Mutating a nanobody against a bacterial microcompartment shell protein

A tyrosine on a β-strand was the lone aromatic residue of the site studied here, which also took in helix surfaces and a loop near the C-terminus. The target was a bacterial microcompartment protein that forms homohexamers, and the binder was a nanobody. All structures were computed, and effects on binding were inferred from those models rather than measured.

Target sequence: MQQEALGMVETKGLTAAIEAADTMVKSANVVLVGYEKIGSGLVTVIVRGDVGAVKAATDAGAMAAANVGEVVATHVIPRPHGDVEKFLPKGIRE

Starting nanobody: QVQLVESGGGLVQAGGSLRLSCGASGTSLLVLEMGWYRQASGKQRELVASIEISGKINYADSVKGRFTISRDNAKNTVYLQMNSLKPEDTAVYYCKAKILTPRGEQDYWGQGTQVTVSS

Folding the sequences together gives this model.
Amino acid sequence: MQQEALGMVETKGLTAAIEAADTMVKSANVVLVGYEKIGSGLVTVIVRGDVGAVKAATDAGAMAAANVGEVVATHVIPRPHGDVEKFLPKGIRE
Amino acid sequence: QVQLVESGGGLVQAGGSLRLSCGASGTSLLVLEMGWYRQASGKQRELVASIEISGKINYADSVKGRFTISRDNAKNTVYLQMNSLKPEDTAVYYCKAKILTPRGEQDYWGQGTQVTVSS
């Protein structure tokens, strides 16, 4: 994975986060990087792909999540610095 | 309620092909990883292939080049294309999924489907 854009939707609770993630991967050509539970019920879902796809996915995911819970924030990083890769979830491995 | 439904097993001649499928159904779920395990009579269950939601794939050495795993995220479905089948591939094949629900991450198993490869 090289320098692709990152899109993030931060929600309160897993229910909204699951809805965001599901919508993001179904609505645009993006790959789910993972999710992070950061305390106080906050969950951040992270996708990557082409910047246009990431913007579309983040918008659609946030809209879908807002229908079932609370969206706290959204972020898009069009060209993440290489050092950002070290802090991302690695995805699910057995 | 999360359910895994497997299909595609059966009897096939050596050198033949089969395609297994496994779908995860339920509400409020995110399938983080899906894969196939197999258990031959009298043996321990072993990993055959797995695919993460990120697209990362793992294969057992014994099936590399012959089996191909893929997933359809929209349908929460995983497929195992099994080519160049050998009698030693005979086993019950189980779908396994790691699924995130509002209650957390849990592993789920299918009921198993028999694959029999005759010479």

Numbering runs sequentially along each chain, not by an antibody convention. Every mutation was made in the binder, and each mutant was built from and compared with the current lead, initially the starting nanobody.

1. The L30R/L32T mutant was predicted to engage the target far less strongly than the current lead did. In the binder's CDR1, Leu30 had rested against the target's Ala21 and Leu32 against its Ile92. The mutant could not be placed reliably, so its contacts were unknown. Charged arginine and small, polar threonine were plausibly poor partners for these nonpolar side chains, though their effects could not be separated.

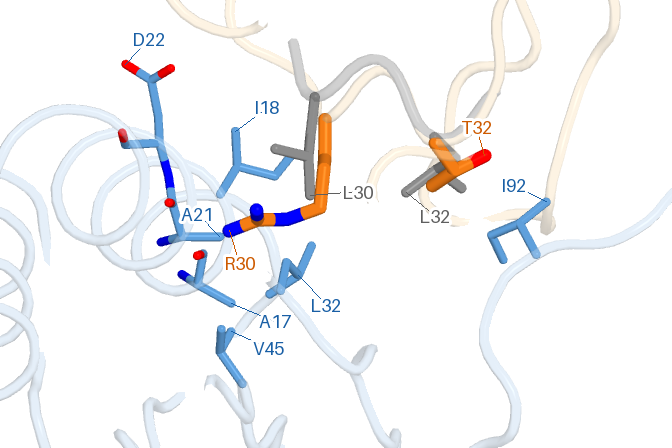
L30R/L32T laid onto the lead's pose near target Ala21 and Ile92, with old side chains gray, new ones orange and target residues blue. These views use one predicted model apiece and draw its polar contacts as dashes; the discussion ignores those that don't recur across predictions.

2. Against the current lead, S28H/E105D was predicted to leave the nanobody a poorer binder. Ser28 in CDR1 had only grazed target Ile18, whereas Glu105 in CDR3 had both leaned on and hydrogen-bonded to target Tyr35. No dependable binding mode emerged. Aspartate keeps glutamate's charge but is one methylene shorter, so it may have fallen short of the tyrosine.

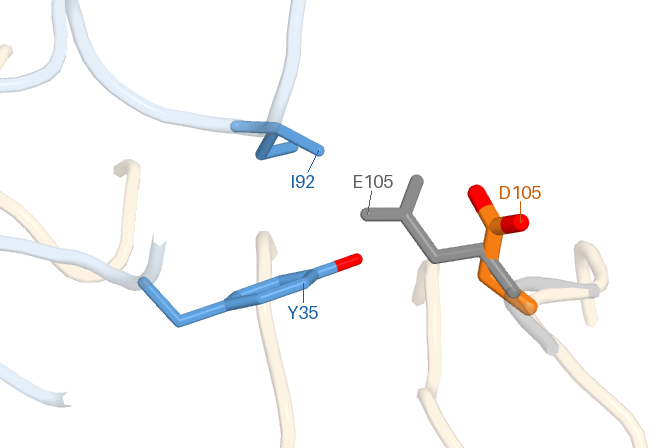
E105D beside target Tyr35 and Ile92.

3. With K98V/E105D engineered into the binder, the target was expected to find it a looser partner. Lys98 in CDR3 had merely brushed target Ile92, and the mutant's position was uncertain. Sharing E105D with the previous mutant made the shortened reach toward target Tyr35 a suspect, but neither mutant tested it alone.

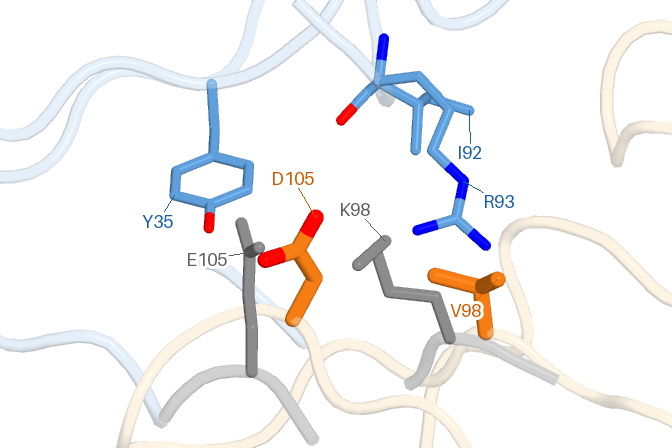
K98V/E105D with target Tyr35, Ile92 and Arg93.

4. For S28L/L32Q, predicted binding went down. The first mutation enlarged a CDR1 residue that hardly reached target Ile18, and the second put a polar amide where leucine had met target Ile92. The modelled complex was too uncertain to read, but the loss of a nonpolar contact would fit both this result and that of mutant 1.

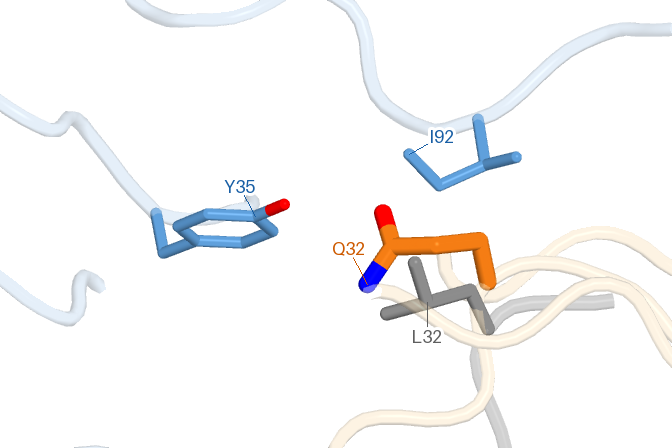
L32Q laid onto the lead's pose near target Tyr35 and Ile92.

5. Against the target, S54N/K98V/E105D made for a worse binder in the prediction. Ser54 in CDR2 had made glancing contact with the target's strand residues Val31 and Leu32. Asparagine offers more reach and an amide for hydrogen bonding, but adding it to the mutations of mutant 3 did not restore a well-defined complex.

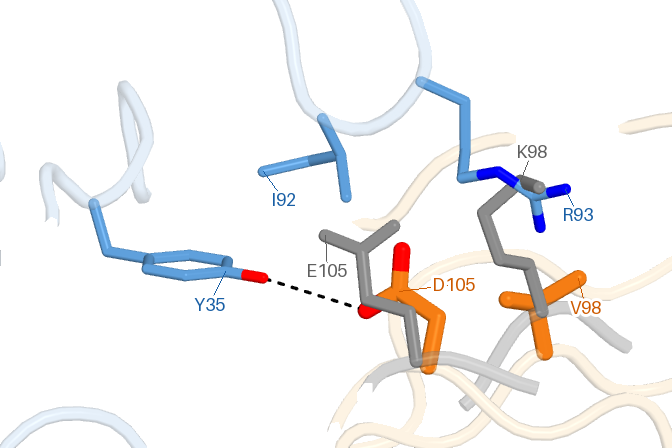
The K98V/E105D mutations with target Tyr35, Ile92 and Arg93.

6. The L32V/L100N mutant was modelled as engaging the target much less strongly than the current lead did. Leu100 in CDR3 had nestled against target Leu14, Ile18 and Tyr35, a hydrophobic patch spanning helix and strand. Asparagine is similar in size but polar, and probably suited that patch badly, while valine shortened the side chain facing target Ile92. The mutant found no convincing placement.

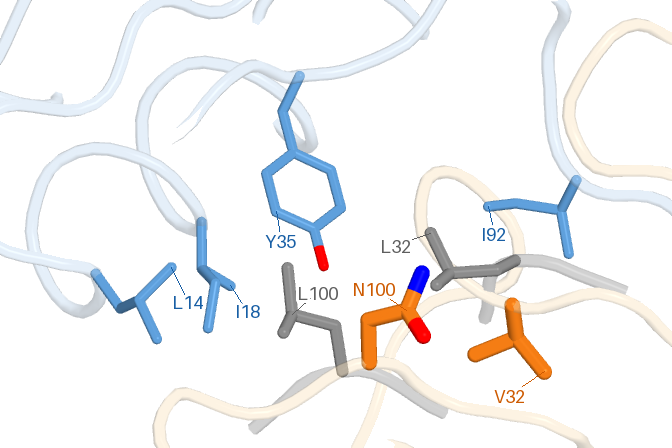
L32V/L100N laid onto the lead's pose among target Leu14, Ile18, Tyr35 and Ile92.

7. Compared with the current lead, N58E/L100K was predicted to leave a far poorer binder. Asn58 in CDR2 had no consistent contact with the target, so suspicion fell mainly on Lys100. Burying a charge against target Leu14, Ile18 and Tyr35 would be costly, although no trustworthy structure was available to confirm this.

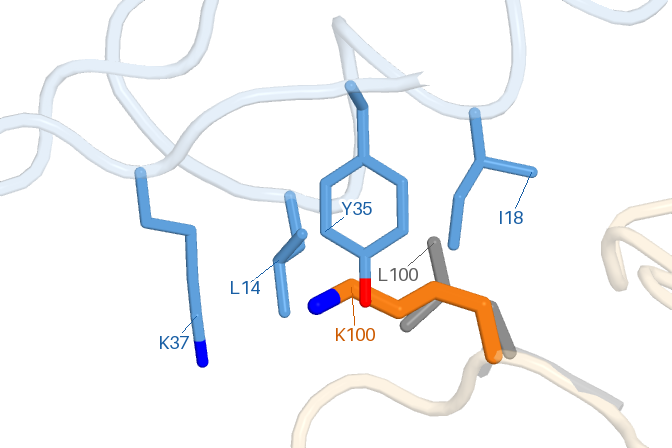
L100K laid onto the lead's pose near target Leu14, Ile18, Tyr35 and Lys37.

8. Once S28H/S54N was introduced, the target was expected to find the binder a much tighter partner. Where Ser28 had skimmed target Ile18, His28 lay against target Thr15, Glu19 and Val68 and hydrogen-bonded to Glu19. Binder Asn54 now met target Val31 and Glu94 and hydrogen-bonded to the backbone of target Leu32. Larger polar side chains thus seemed to bridge gaps that serine had left open. Each mutation had already appeared in a losing mutant containing E105D, so context mattered and neither could take sole credit. This mutant became the current lead.

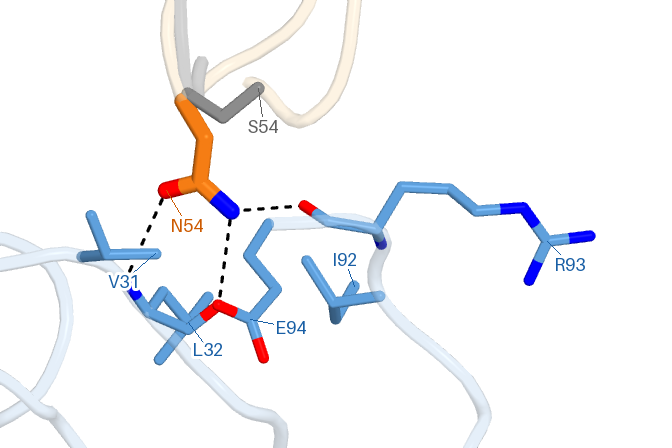
S54N with target Val31, Leu32 and Glu94, the earlier binder laid onto the mutant's pose.

9. With E52Q/L100M, predicted binding fell steeply. Glu52 in CDR2 had been in faint contact with target Arg93, and glutamine removed any charge attraction between them. Methionine kept position 100 hydrophobic, but its flexible, unbranched chain may have fitted target Leu14, Ile18 and Tyr35 less snugly than leucine. The unresolved binding mode left both explanations open.

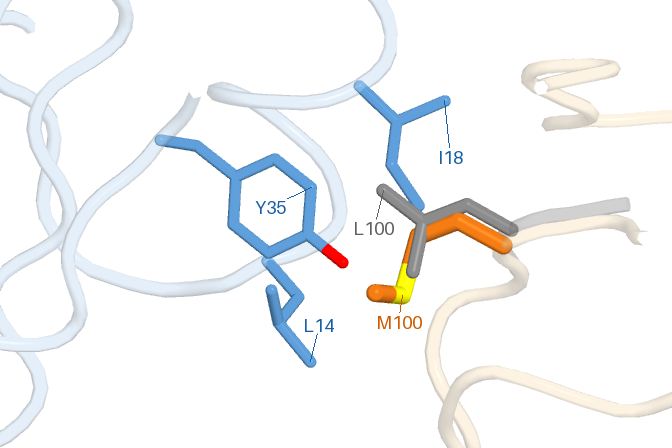
L100M beside target Leu14, Ile18 and Tyr35.

10. T101I/P102Y/E105D made for a much worse binder of the target in the models. All the mutations lay in CDR3, where Thr101 had brushed target Leu14 and Ile18, Pro102 had sat against target Thr15 and Ile18, and Glu105 had hydrogen-bonded to target Tyr35. Proline restrains the backbone, so a bulky tyrosine might have loosened the loop as well as crowding the helix. No clear docking was obtained.

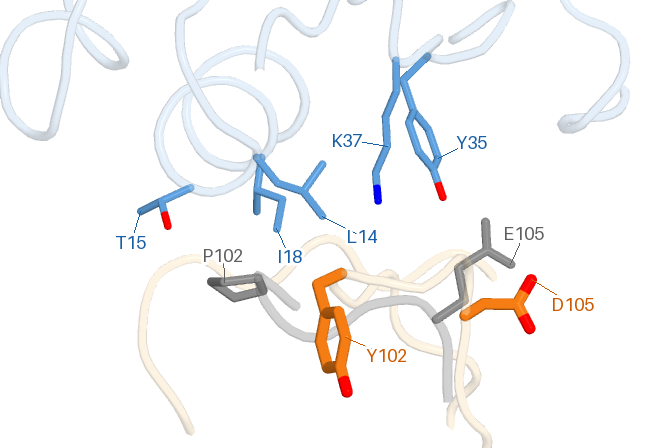
P102Y/E105D laid onto the lead's pose near target Thr15, Ile18 and Tyr35.

11. The L29R/T101F mutant was computed to engage the target far more weakly than the current lead did. Leu29 in CDR1 had only skirted target Ile18, Glu19 and Asp22, and Thr101 was similarly peripheral. Arginine might seem a good match for those acidic neighbours, yet the mutant had no reliable placement. The light original contacts did not explain so large a loss.

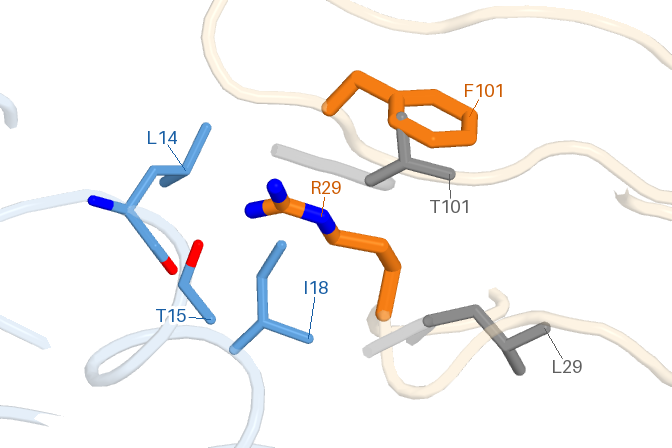
L29R/T101F laid onto the lead's pose near target Leu14, Thr15 and Ile18.

12. Relative to the current lead, H28S/T101I/Q106E was predicted to give a far poorer binder. The restored Ser28 again just grazed target Ile18, giving up the contacts with target Thr15, Glu19 and Val68, including the hydrogen bond. Binder Ile101 touched the target as lightly as threonine had, and position 106 stayed out of steady contact. Elsewhere, binder Ile53 gained a contact with target Ile92, but Asn54 lost target Val31 and its backbone hydrogen bond, and Pro102 lost target Thr15. His28 may therefore have helped seat the other loops too.

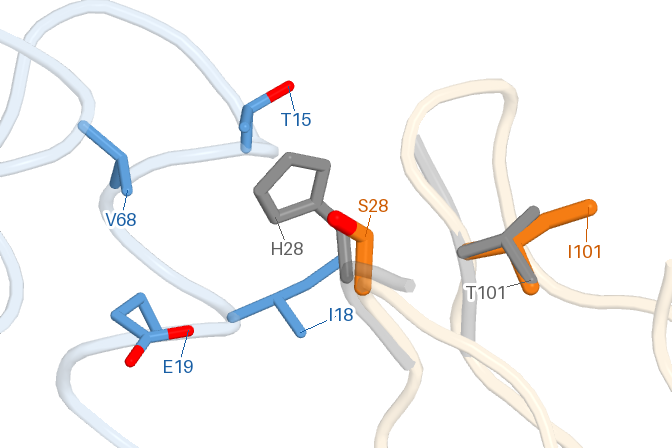
The H28S/T101I mutations with target Thr15, Ile18, Glu19 and Val68.

13. Given T101I/P102F, the binder was expected to be a much looser partner for the target. An aromatic ring again displaced the proline that had lain against target Thr15 and Ile18, and the complex was again poorly defined. This suggested a preference for compact, rigid proline, although T101I accompanied both aromatic replacements and could have shared the blame.

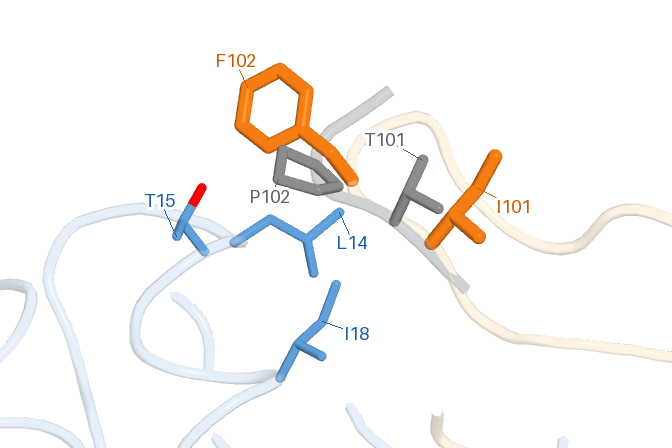
T101I/P102F beside target Leu14, Thr15 and Ile18.

14. For L29I/L30I, predicted binding dropped sharply. Binder Leu29 had been marginal, while Leu30 had pressed against target Ala21 and Asp22. Isoleucine is just as hydrophobic, but it branches nearer the backbone, which could have spoiled the fit at position 30 or reshaped CDR1. The mutant's orientation was too doubtful to tell.

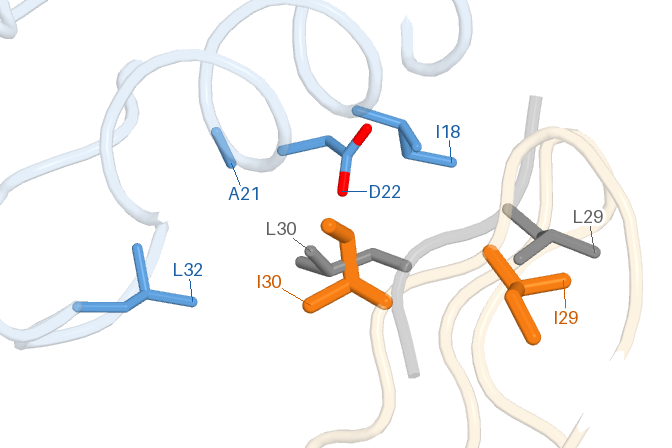
L29I/L30I with target Ile18, Ala21, Asp22 and Leu32.

15. Against the target, H28Y/L32Y/P102H made for a far worse predicted binder. It replaced the binder's histidine bonded to target Glu19, its leucine on target Ile92 and its proline on target Thr15 and Ile18, each with a larger ring. Crowding was a plausible cause, but without a credible structure no single mutation could be blamed.

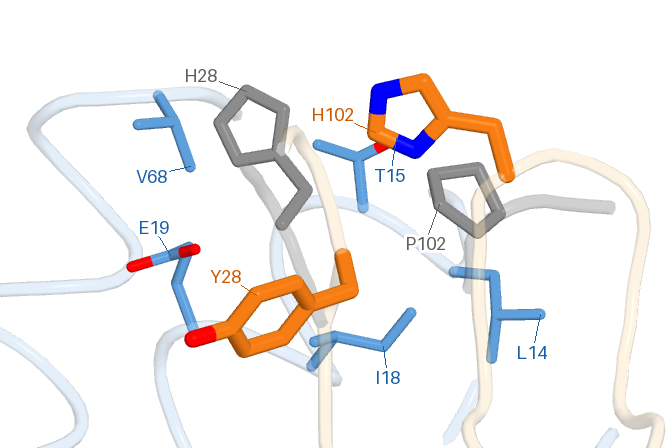
The H28Y/P102H mutations laid onto the lead's pose near target Thr15, Ile18, Glu19 and Val68.

16. The L29I/K98V/E105D mutant was predicted to engage the target more strongly than the current lead did. Lys98 had made no steady contact in this lead, whereas Val98 rested against target Arg93, and the binder's unchanged Asp107 gained a salt bridge to that arginine. Removing a nearby positive charge may have let Arg93 approach. Binder Asp105 gave up the hydrogen bond to target Tyr35 and only brushed Tyr35 and Arg93, while Ile29 remained marginal. K98V/E105D had fared worse in the starting nanobody, so the gain apparently depended on His28 and Asn54, on Ile29, or on their combination. This mutant became the current lead.

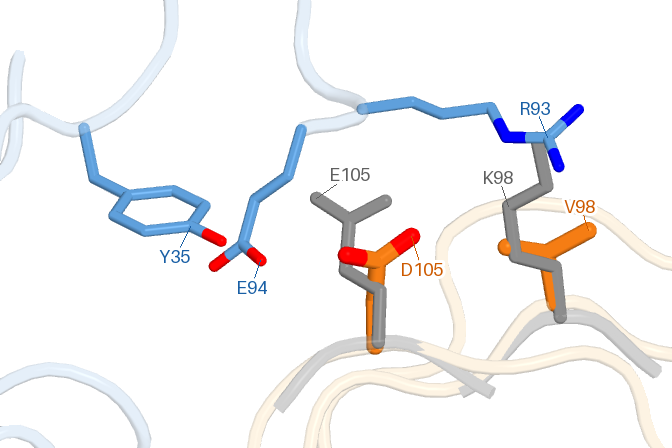
The K98V/E105D mutations with target Tyr35, Arg93 and Glu94.

17. Against the current lead, L30V/N54I was predicted to leave a much poorer binder. Valine shortened the side chain that had met target Ala21 and Asp22. Isoleucine removed the amide of binder Asn54, which had lain against target Val31 and Leu32 and bonded to the latter's backbone. Either loss could have mattered, and the mutant could not be positioned with any certainty.

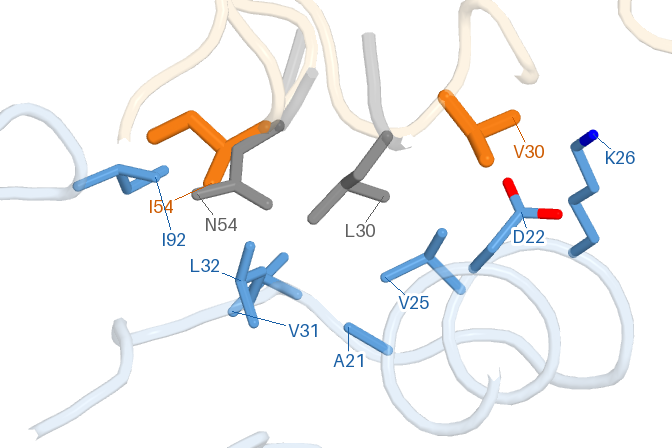
L30V/N54I laid onto the lead's pose near target Ala21, Asp22, Val31 and Leu32.

The best design was mutant 16, which carried S28H/L29I/S54N/K98V/E105D. It was predicted to bind far better than the starting nanobody, although its modelled interface was only moderately certain.

Final nanobody: QVQLVESGGGLVQAGGSLRLSCGASGTHILVLEMGWYRQASGKQRELVASIEINGKINYADSVKGRFTISRDNAKNTVYLQMNSLKPEDTAVYYCKAVILTPRGDQDYWGQGTQVTVSS

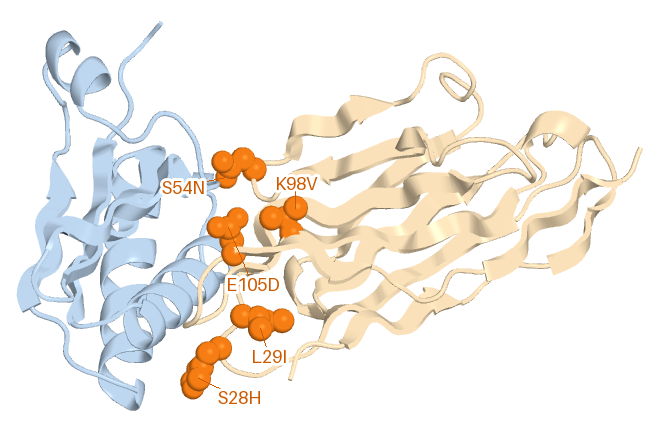
The whole final complex, with the target pale blue, the binder pale orange and side chains that differ from the start as orange spheres.

For this target, the predictions favored a nonpolar core supported by well-placed polar contacts. The core comprised binder Leu100 on target Leu14, Ile18 and Tyr35, binder Pro102 on target Thr15 and Ile18, binder Leu30 on target Ala21 and Asp22, and binder Leu32 on target Ile92. Around it, they favored histidine at binder position 28 to bond with target Glu19, and asparagine at 54 to bond with the backbone of target Leu32. With those in place, a small nonpolar residue at 98 and the binder's Asp107 suited target Arg93, and the hydrogen bond from position 105 to target Tyr35 became dispensable.

The predictions disfavored polar or charged replacements for the core leucines, larger rings at position 102, and giving up His28 or Asn54. Even conservative replacements at 30, 32 and 100 appeared only in losing mutants. Because mutations always came in groups, these preferences are inferences, and a mutation that loses in one combination may be worth retesting in another.